# Designing a minibinder for dihydrofolate reductase

The target is dihydrofolate reductase from *Desulfobotulus*.

Target sequence: MKAEKGIRVSLVMAQTLDGRTARSSLDPMDWTEAADKAHFSALTRRMGLVIMGSKTFDAMGGPLPGRKNVVFTRFPESRHDMSEGLEFTSDSVDAVLDGLAAEGYREAALIGGSRLNAAFAKAGRIHEIFVTVSPLIFGGGPGLFSENIPMDLLFVDAKPLGASSMLLHYRVRHGV

Starting binder: GVEEKIEEIAKRFGLDEEELLKAYEIAKKNGFKLSKYMRFVFIDAAATAILNKKDEELLKELEEALEELEKEIEEEEE

The predicted pose of the binder on its target:
């Protein structure tokens, strides 16, 4: 099994029932239940590594403590060393993941946004998907992926979170 | 000031004070949006307690305490 030599990437995100991850660019995830925030924190702390796009990093307002943070940006040179465990990069998905595996990381949480998620999917590097379905409908806004990237999924588990949210866990099928 | 308020909230809710103070220092040095970022960092630090108690009241108590912290942050930014 090749998984033990590489790094396993899990998409970890919340969405509305109608598949939206934000109402607009000004929606900083204030709409999720506390239980989802707790799930996100516990899962990503267990993995020790989060990967995100620059817009997601800016919306968060800073790095997630207690975890390595890798931020994909086209202009990493404009963002110098801000803290230990925070890295900005314009390298390819494969180069970044191979480097992180060489550093000893075995799991990573991909936490958005939709363009970066699409880049990881195109590279075939998403292994698992954890999606919380929040009890809301936005009717519009961005989804998990900015592009058409068909992926076959295998159901793993579903459980309630908080008052009205559902956590869904799927594994991505790779190859035949 | 703000550091003392962070310590008070960390003690009250049993949170990792060193982690919270370090996050505040980093955010100040790098010009992050302090109130929004610190709110997220505190909820992140309290994640285990929120999960274990399954208690919306714990979150509400924490959010009320954070409102006072946010006022202190705003006062120092003036």
């Amino acid at each position: 099994m090749k998984a033990e030599k590489g790094i396993r990437v899990s998409l970890v995100m919340a969405q509305t029932l109608d598949g939206r991850t934000a109402r607009s660019s000004l929606d900083p995830m204030d709409w999720t239940e506390a239980a989802d925030k707790a799930h996100f924190s516990a899962l990503t702390r267990r993995m020790g590594l989060v990967i995100m796009g620059s817009k997601t990093f800016d919306a968060m307002g800073g790095p997630l403590p207690g975890r390595k943070n890798v931020v994909f940006t086209r202009f990493p040179e404009s963002r110098h060393d801000m803290s230990e465990g925070l890295e900005f990069t314009s390298d390819s998905v494969d180069a970044v993941l191979d480097g992180l595996a060489a550093e000893g990381y075995r799991e990573a949480a991909l936490i958005g946004g939709s363009r970066l998620n699409a880049a990881f999917a195109k590279a075939g590097r998403i292994h698992e998907i954890f999606v919380t379905v929040s009890p809301l409908i936005f009717g519009g806004g961005p989804g998990l992926f900015s592009e058409n990237i068909p992926m076959d999924l295998l159901f793993v588990d579903a459980k309630p979170l908080g008052a009205s949210s559902m956590l869904l866990h799927y594994r991505v099928r790779h190859g035949v | 000031g703000v550091e003392e308020k962070i310590e008070e909230i960390a003690k009250r809710f049993g949170l990792d004070e060193e982690e919270l103070l370090k996050a505040y220092e980093i955010a100040k040095k790098n010009g992050f949006k302090l109130s929004k970022y610190m709110r997220f960092v505190f909820i992140d630090a309290a994640a285990t307690a929120i999960l274990n108690k399954k208690d919306e009241e714990l979150l509400k108590e924490l959010e009320e305490a954070l409102e006072e912290l946010e006022k202190e942050i705003e006062e120092e930014e003036e």

Every structure and binding outcome here is a computed prediction, not a measurement.

## The binder's loop at position 32

Q: With the starting binder as the reference, what's the verdict on F32S?

A: Indifferent: no real change in predicted binding, so the reference stays. Binder F32 lies against target F57, G61, G62, P63 and M82, while serine makes no lasting contact. The contacts do not explain why losing this packing costs so little.

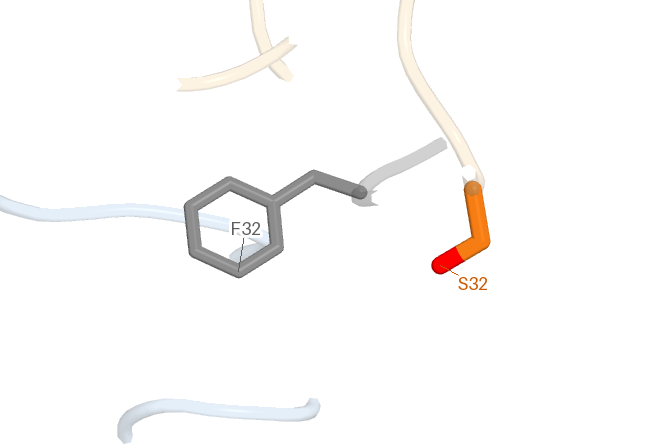
F32S, with the old binder overlaid on the new pose, the old side chain gray and the new orange; target residues, otherwise blue, are too distant to appear. Only one of the repeated predictions is pictured each time, with dashes for its possible hydrogen bonds; the text goes by what most predictions agree on, which may be fewer bonds.

## The target's R45 and R67

Q: Do E19Q in helix 2 and D44N in helix 3 together improve or spoil binding?

A: They are predicted to spoil it badly. Binder E19 forms a salt bridge with target R45, while binder D44 pairs with target R45 and R67 and hydrogen-bonds to S41. The amide version cannot be placed reliably on the target. Lost negative charge is a plausible cause, but neither substitution is isolated.

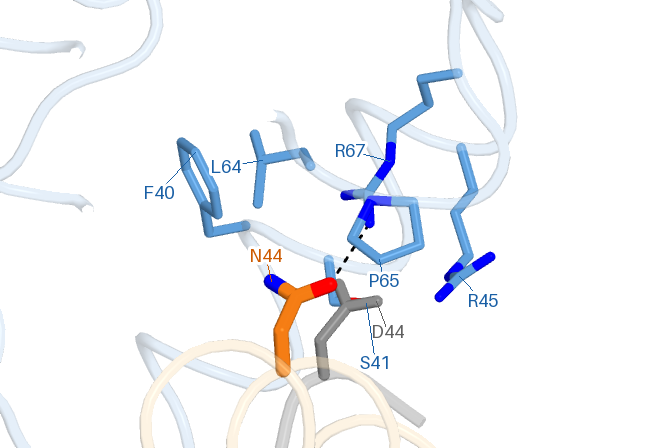
D44N with target S41, R45 and R67.

Q: Would D44S alone make binding worse or better?

A: Far worse in the prediction, again without a dependable bound structure. Short, neutral serine probably cannot replace aspartate's pairing with the two target arginines.

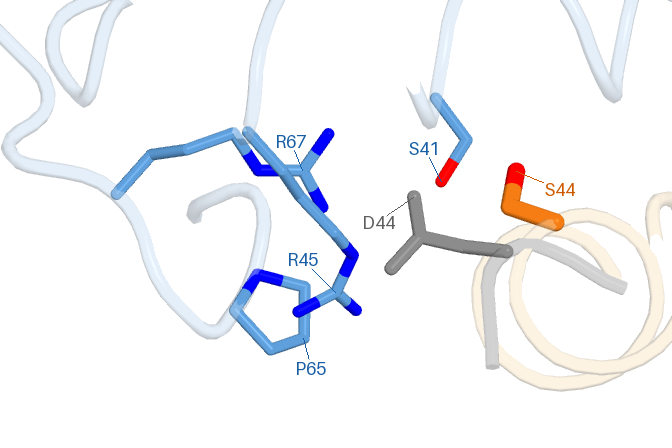
D44S with target S41, R45, P65 and R67.

Q: What's the verdict on D44Q?

A: Unfavorable: weaker predicted binding. Glutamine only grazes target F40 and S41, and both salt bridges at this position disappear. This also suggests that the site needs a negative charge.

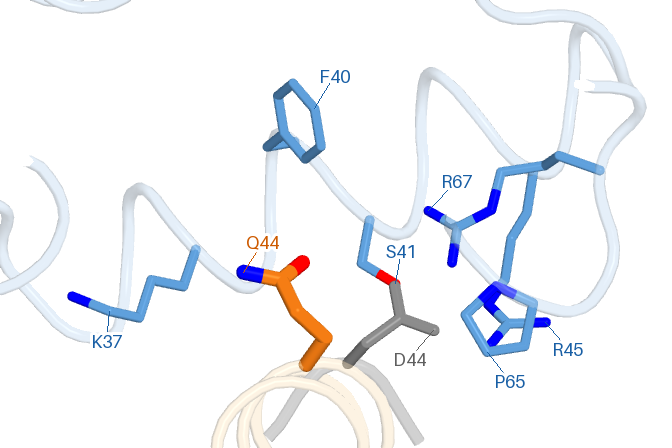
D44Q with target F40, S41, R45 and R67.

## The target's loops around P63 and D81

Q: Does Y37E, in helix 3, tend to improve or spoil binding?

A: It is expected to spoil it severely. Binder Y37 covers target G61, G62 and P63 and hydrogen-bonds to the P63 backbone. The glutamate design has no reliable placement. Glycines leave the backbone exposed, which probably suits a flat ring better than a flexible acid.

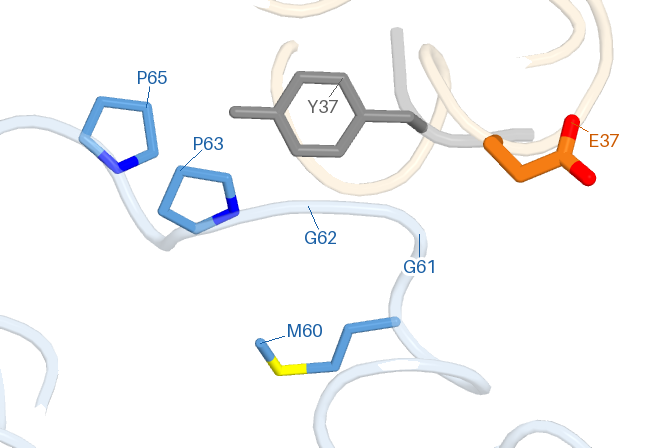
Y37E overlaid on the earlier pose, with target G61, G62 and P63.

Q: Hypothetically, would F32Y make binding worse or better?

A: Better, as modelled, and this design becomes the reference. The ring stays against target G62 and P63, gives up F57, G61 and M82, and gains a hydrogen bond to target D81. Binder N30 also settles against D81. The added hydroxyl, a good donor to a carboxylate, likely explains the gain.

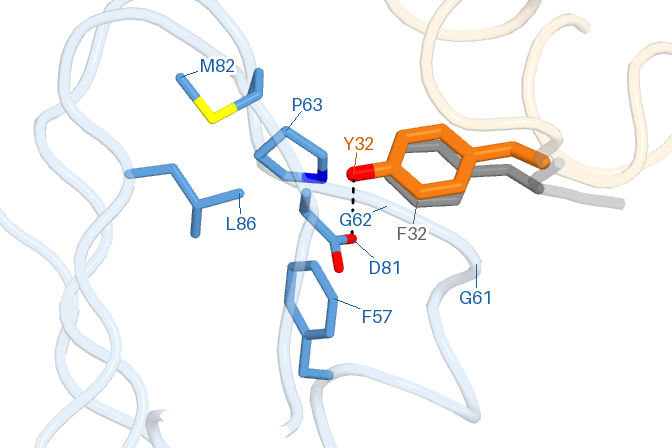
F32Y with target F57, G62, P63, D81 and M82.

Q: What's the verdict on L34R, in helix 3?

A: Indifferent: predicted binding is about the same, and leucine stays. Neither side chain holds a contact with the target. Nearby, binder N30 trades its hydrogen bond to target M82 for one to D81, among other shifts with no evident net effect.

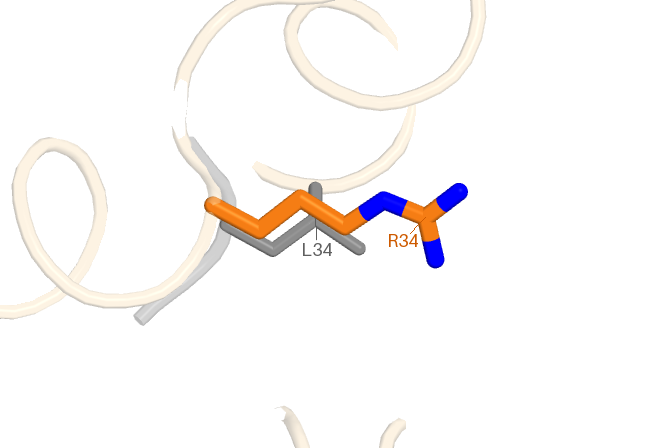
L34R, with no target residue near enough to draw.

Q: Do Y32I and the helix 3 substitution V41I improve or spoil binding?

A: They spoil it, by the prediction. Binder I32 touches target G61 and M82 but cannot hydrogen-bond to D81, while binder I41 meets target P65 as valine does. The lost bond may be responsible, though either substitution could contribute.

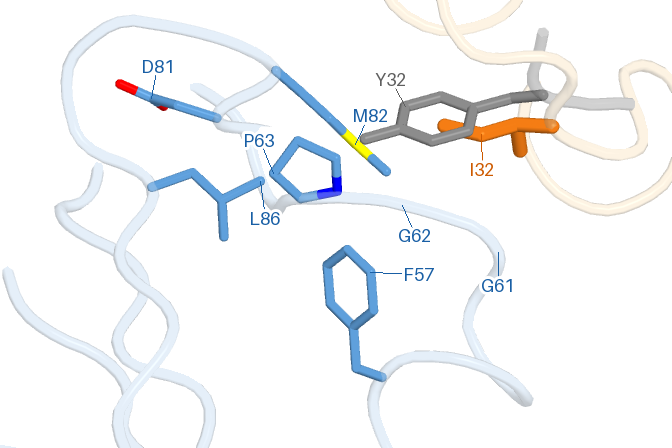
Y32I with target G61, D81 and M82.

## Binder helix 3 along target A59 to P65

Q: Would E19L with K36F make binding worse or better?

A: Worse, as computed. Binder L19 still touches target P65 but loses the R45 salt bridge. Binder F36 lies along target A59, M60 and G61, replacing lysine's hydrogen bond to the A59 backbone. The extra nonpolar contact apparently fails to repay the two polar losses, whose separate costs are unknown.

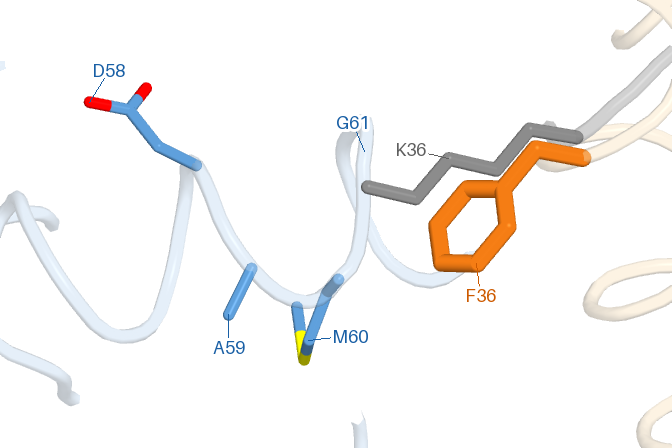
K36F with target A59, M60 and G61.

Q: What's the verdict on F40L in the binder?

A: Indifferent: no real change is predicted, and the reference stands. Leucine keeps phenylalanine's contacts with target M60 and L64 and adds M29, suggesting that this hydrophobic patch does not require a ring.

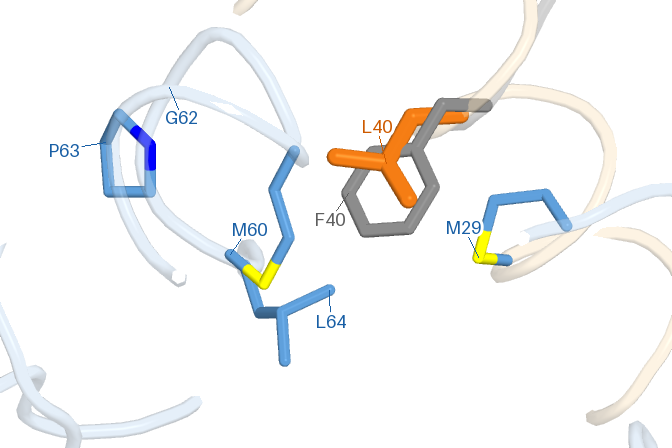
F40L with target M29, M60 and L64.

Q: Do F40M and the helix 4 substitution L62F improve or spoil binding?

A: They improve predicted binding, and both join Y32 in the reference. Binder M40 keeps target L64 but leaves M60, while binder position 62 has no stable target contact before or after. Elsewhere, binder K22 gains a salt bridge with target E84, and binder L51 and N52 reach target K37 and A38, respectively. The binder may sit slightly differently, but neither substitution can take sole credit.

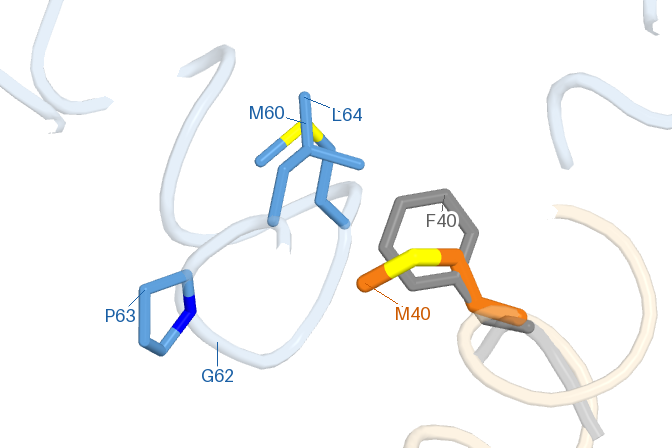
F40M with target M60 and L64.

Q: Hypothetically, would V41L make binding worse or better?

A: Worse, in the model. Both side chains touch target P65, but the binder loses its contacts from K22 to target E84, I26 to target S83, and N52 to target A38. The longer leucine may nudge the binder out of position.

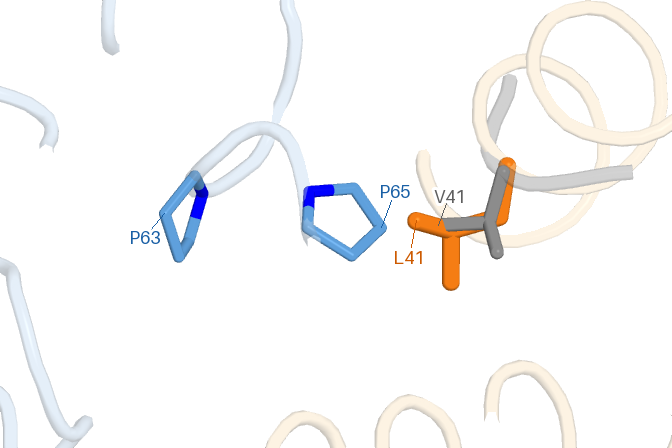
V41L with target P63 and P65.

## Binder positions 30 to 44

Q: What's the verdict on Y32R with D44Q?

A: Unfavorable: much weaker predicted binding. Binder R32 forms a salt bridge with target D81 and a hydrogen bond to S83. Binder Q44 hydrogen-bonds to target S41 and R67 but lacks aspartate's salt bridges. D44Q is unfavorable alone, so it probably contributes, while arginine's own effect is unresolved.

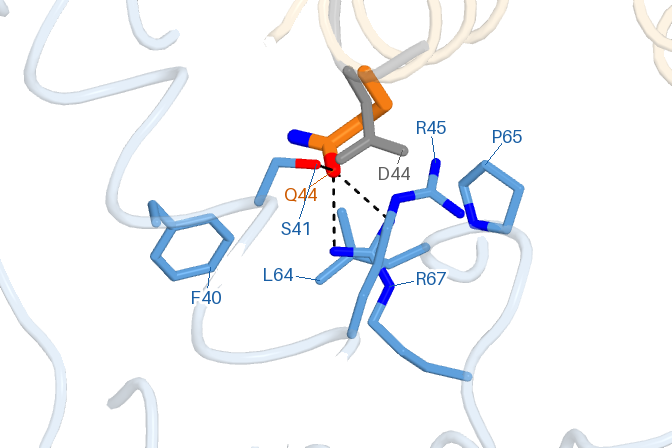
D44Q with target S41, R45, L64, P65 and R67.

Q: Does Y32N tend to improve or spoil binding?

A: It is predicted to spoil it. Asparagine merely brushes target G61, losing tyrosine's packing and its bond to target D81. Binder N30 bonds to D81 instead and releases target M82. Polarity without tyrosine's reach seems insufficient.

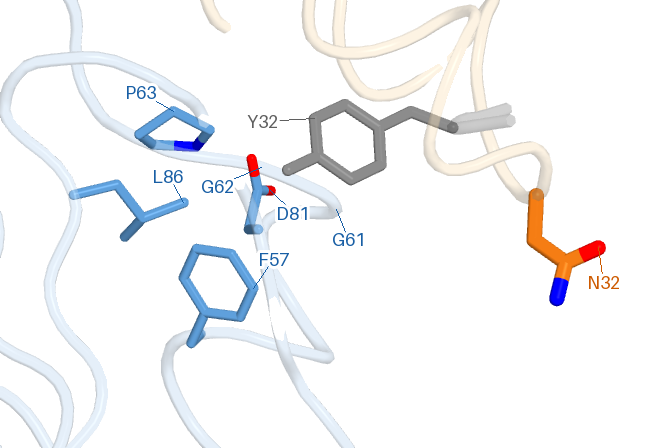
Y32N with target G61, G62, P63 and D81.

Q: Would N30H, in helix 2, with Y37W make binding worse or better?

A: Far worse, as modelled. Binder H30 hydrogen-bonds to target D81 and S83 instead of the M82 backbone. Binder W37 still covers target G61 to P63 but loses the bond to the P63 backbone. Those backbone bonds may matter, though their effects are not separated here.

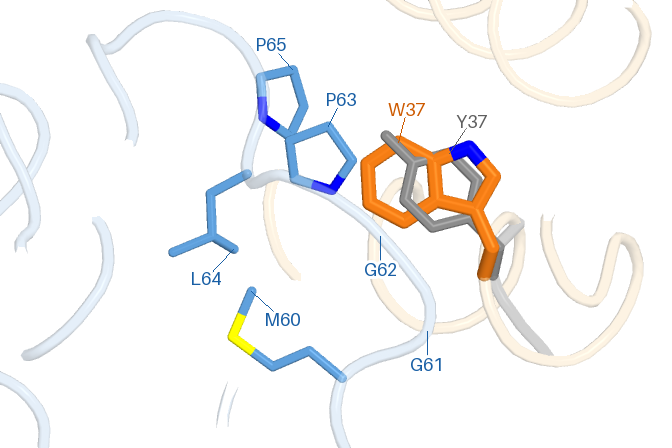
Y37W with target G61, G62 and P63.

Q: What's the verdict on Y32F with M40F?

A: Unfavorable: expected binding is much weaker with both starting residues restored. Binder F32 lacks the bond to target D81, while binder F40 still meets target L64. The contacts from binder K22 and L51 to target E84 and K37 also vanish. L62F remains, so it apparently cannot sustain the earlier gains alone.

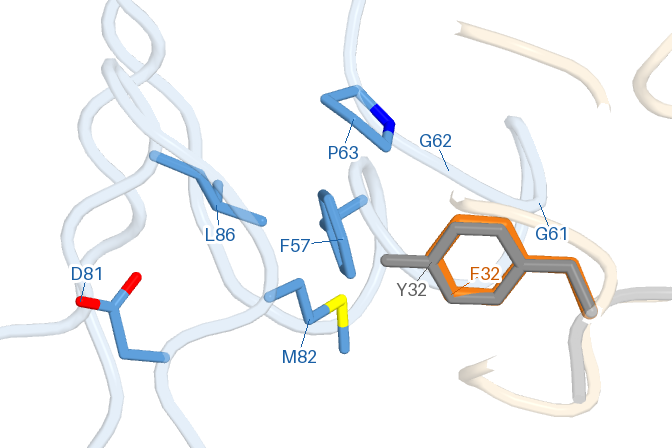
Y32F with target G61, G62, P63 and D81.

## The edge near target A38

Q: Do N52A, in a loop, and E63Y, in helix 4, improve or spoil binding?

A: They improve it in the prediction, and both enter the reference. Binder A52 only skims target A38, which asparagine rests against, and neither residue at binder position 63 steadily touches the target. The contacts do not account for this gain.

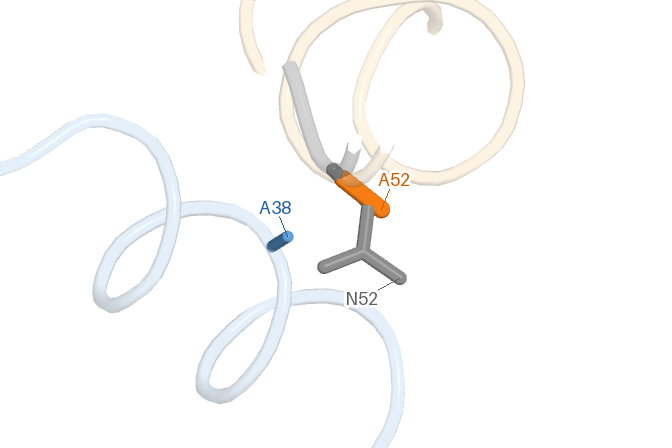
N52A with target A38.

## The whole interface

The best design carries F32Y, F40M, N52A, L62F and E63Y. Its interface is modelled with confidence, and its predicted binding is far better than the starting binder's.

Final sequence: GVEEKIEEIAKRFGLDEEELLKAYEIAKKNGYKLSKYMRMVFIDAAATAILAKKDEELLKEFYEALEELEKEIEEEEE

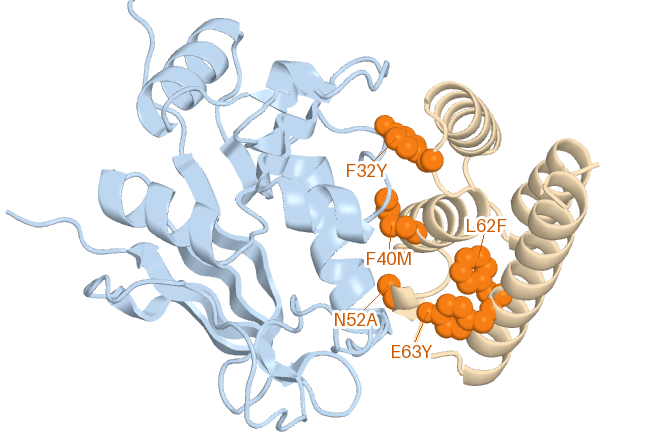
The final complex, with the target pale blue, the binder pale orange and side chains that differ from the start as orange spheres.

The predictions favor aspartate at binder position 44, facing target S41, R45 and R67. They also favor two tyrosines that combine packing with a hydrogen bond: binder Y32 to target D81, and binder Y37 to the target's P63 backbone. Hydrophobic binder M40 and compact V41 suit target L64 and P65, although methionine's advantage appears only in paired substitutions. Paired evidence likewise supports keeping binder E19 for target R45, and binder N30 and K36 for the backbones of target M82 and A59.

The predictions argue against neutralizing binder D44, replacing Y37 with an acid, shortening Y32 or enlarging V41 to leucine. Added nonpolar contact is best sought where it leaves the salt bridges and backbone hydrogen bonds intact.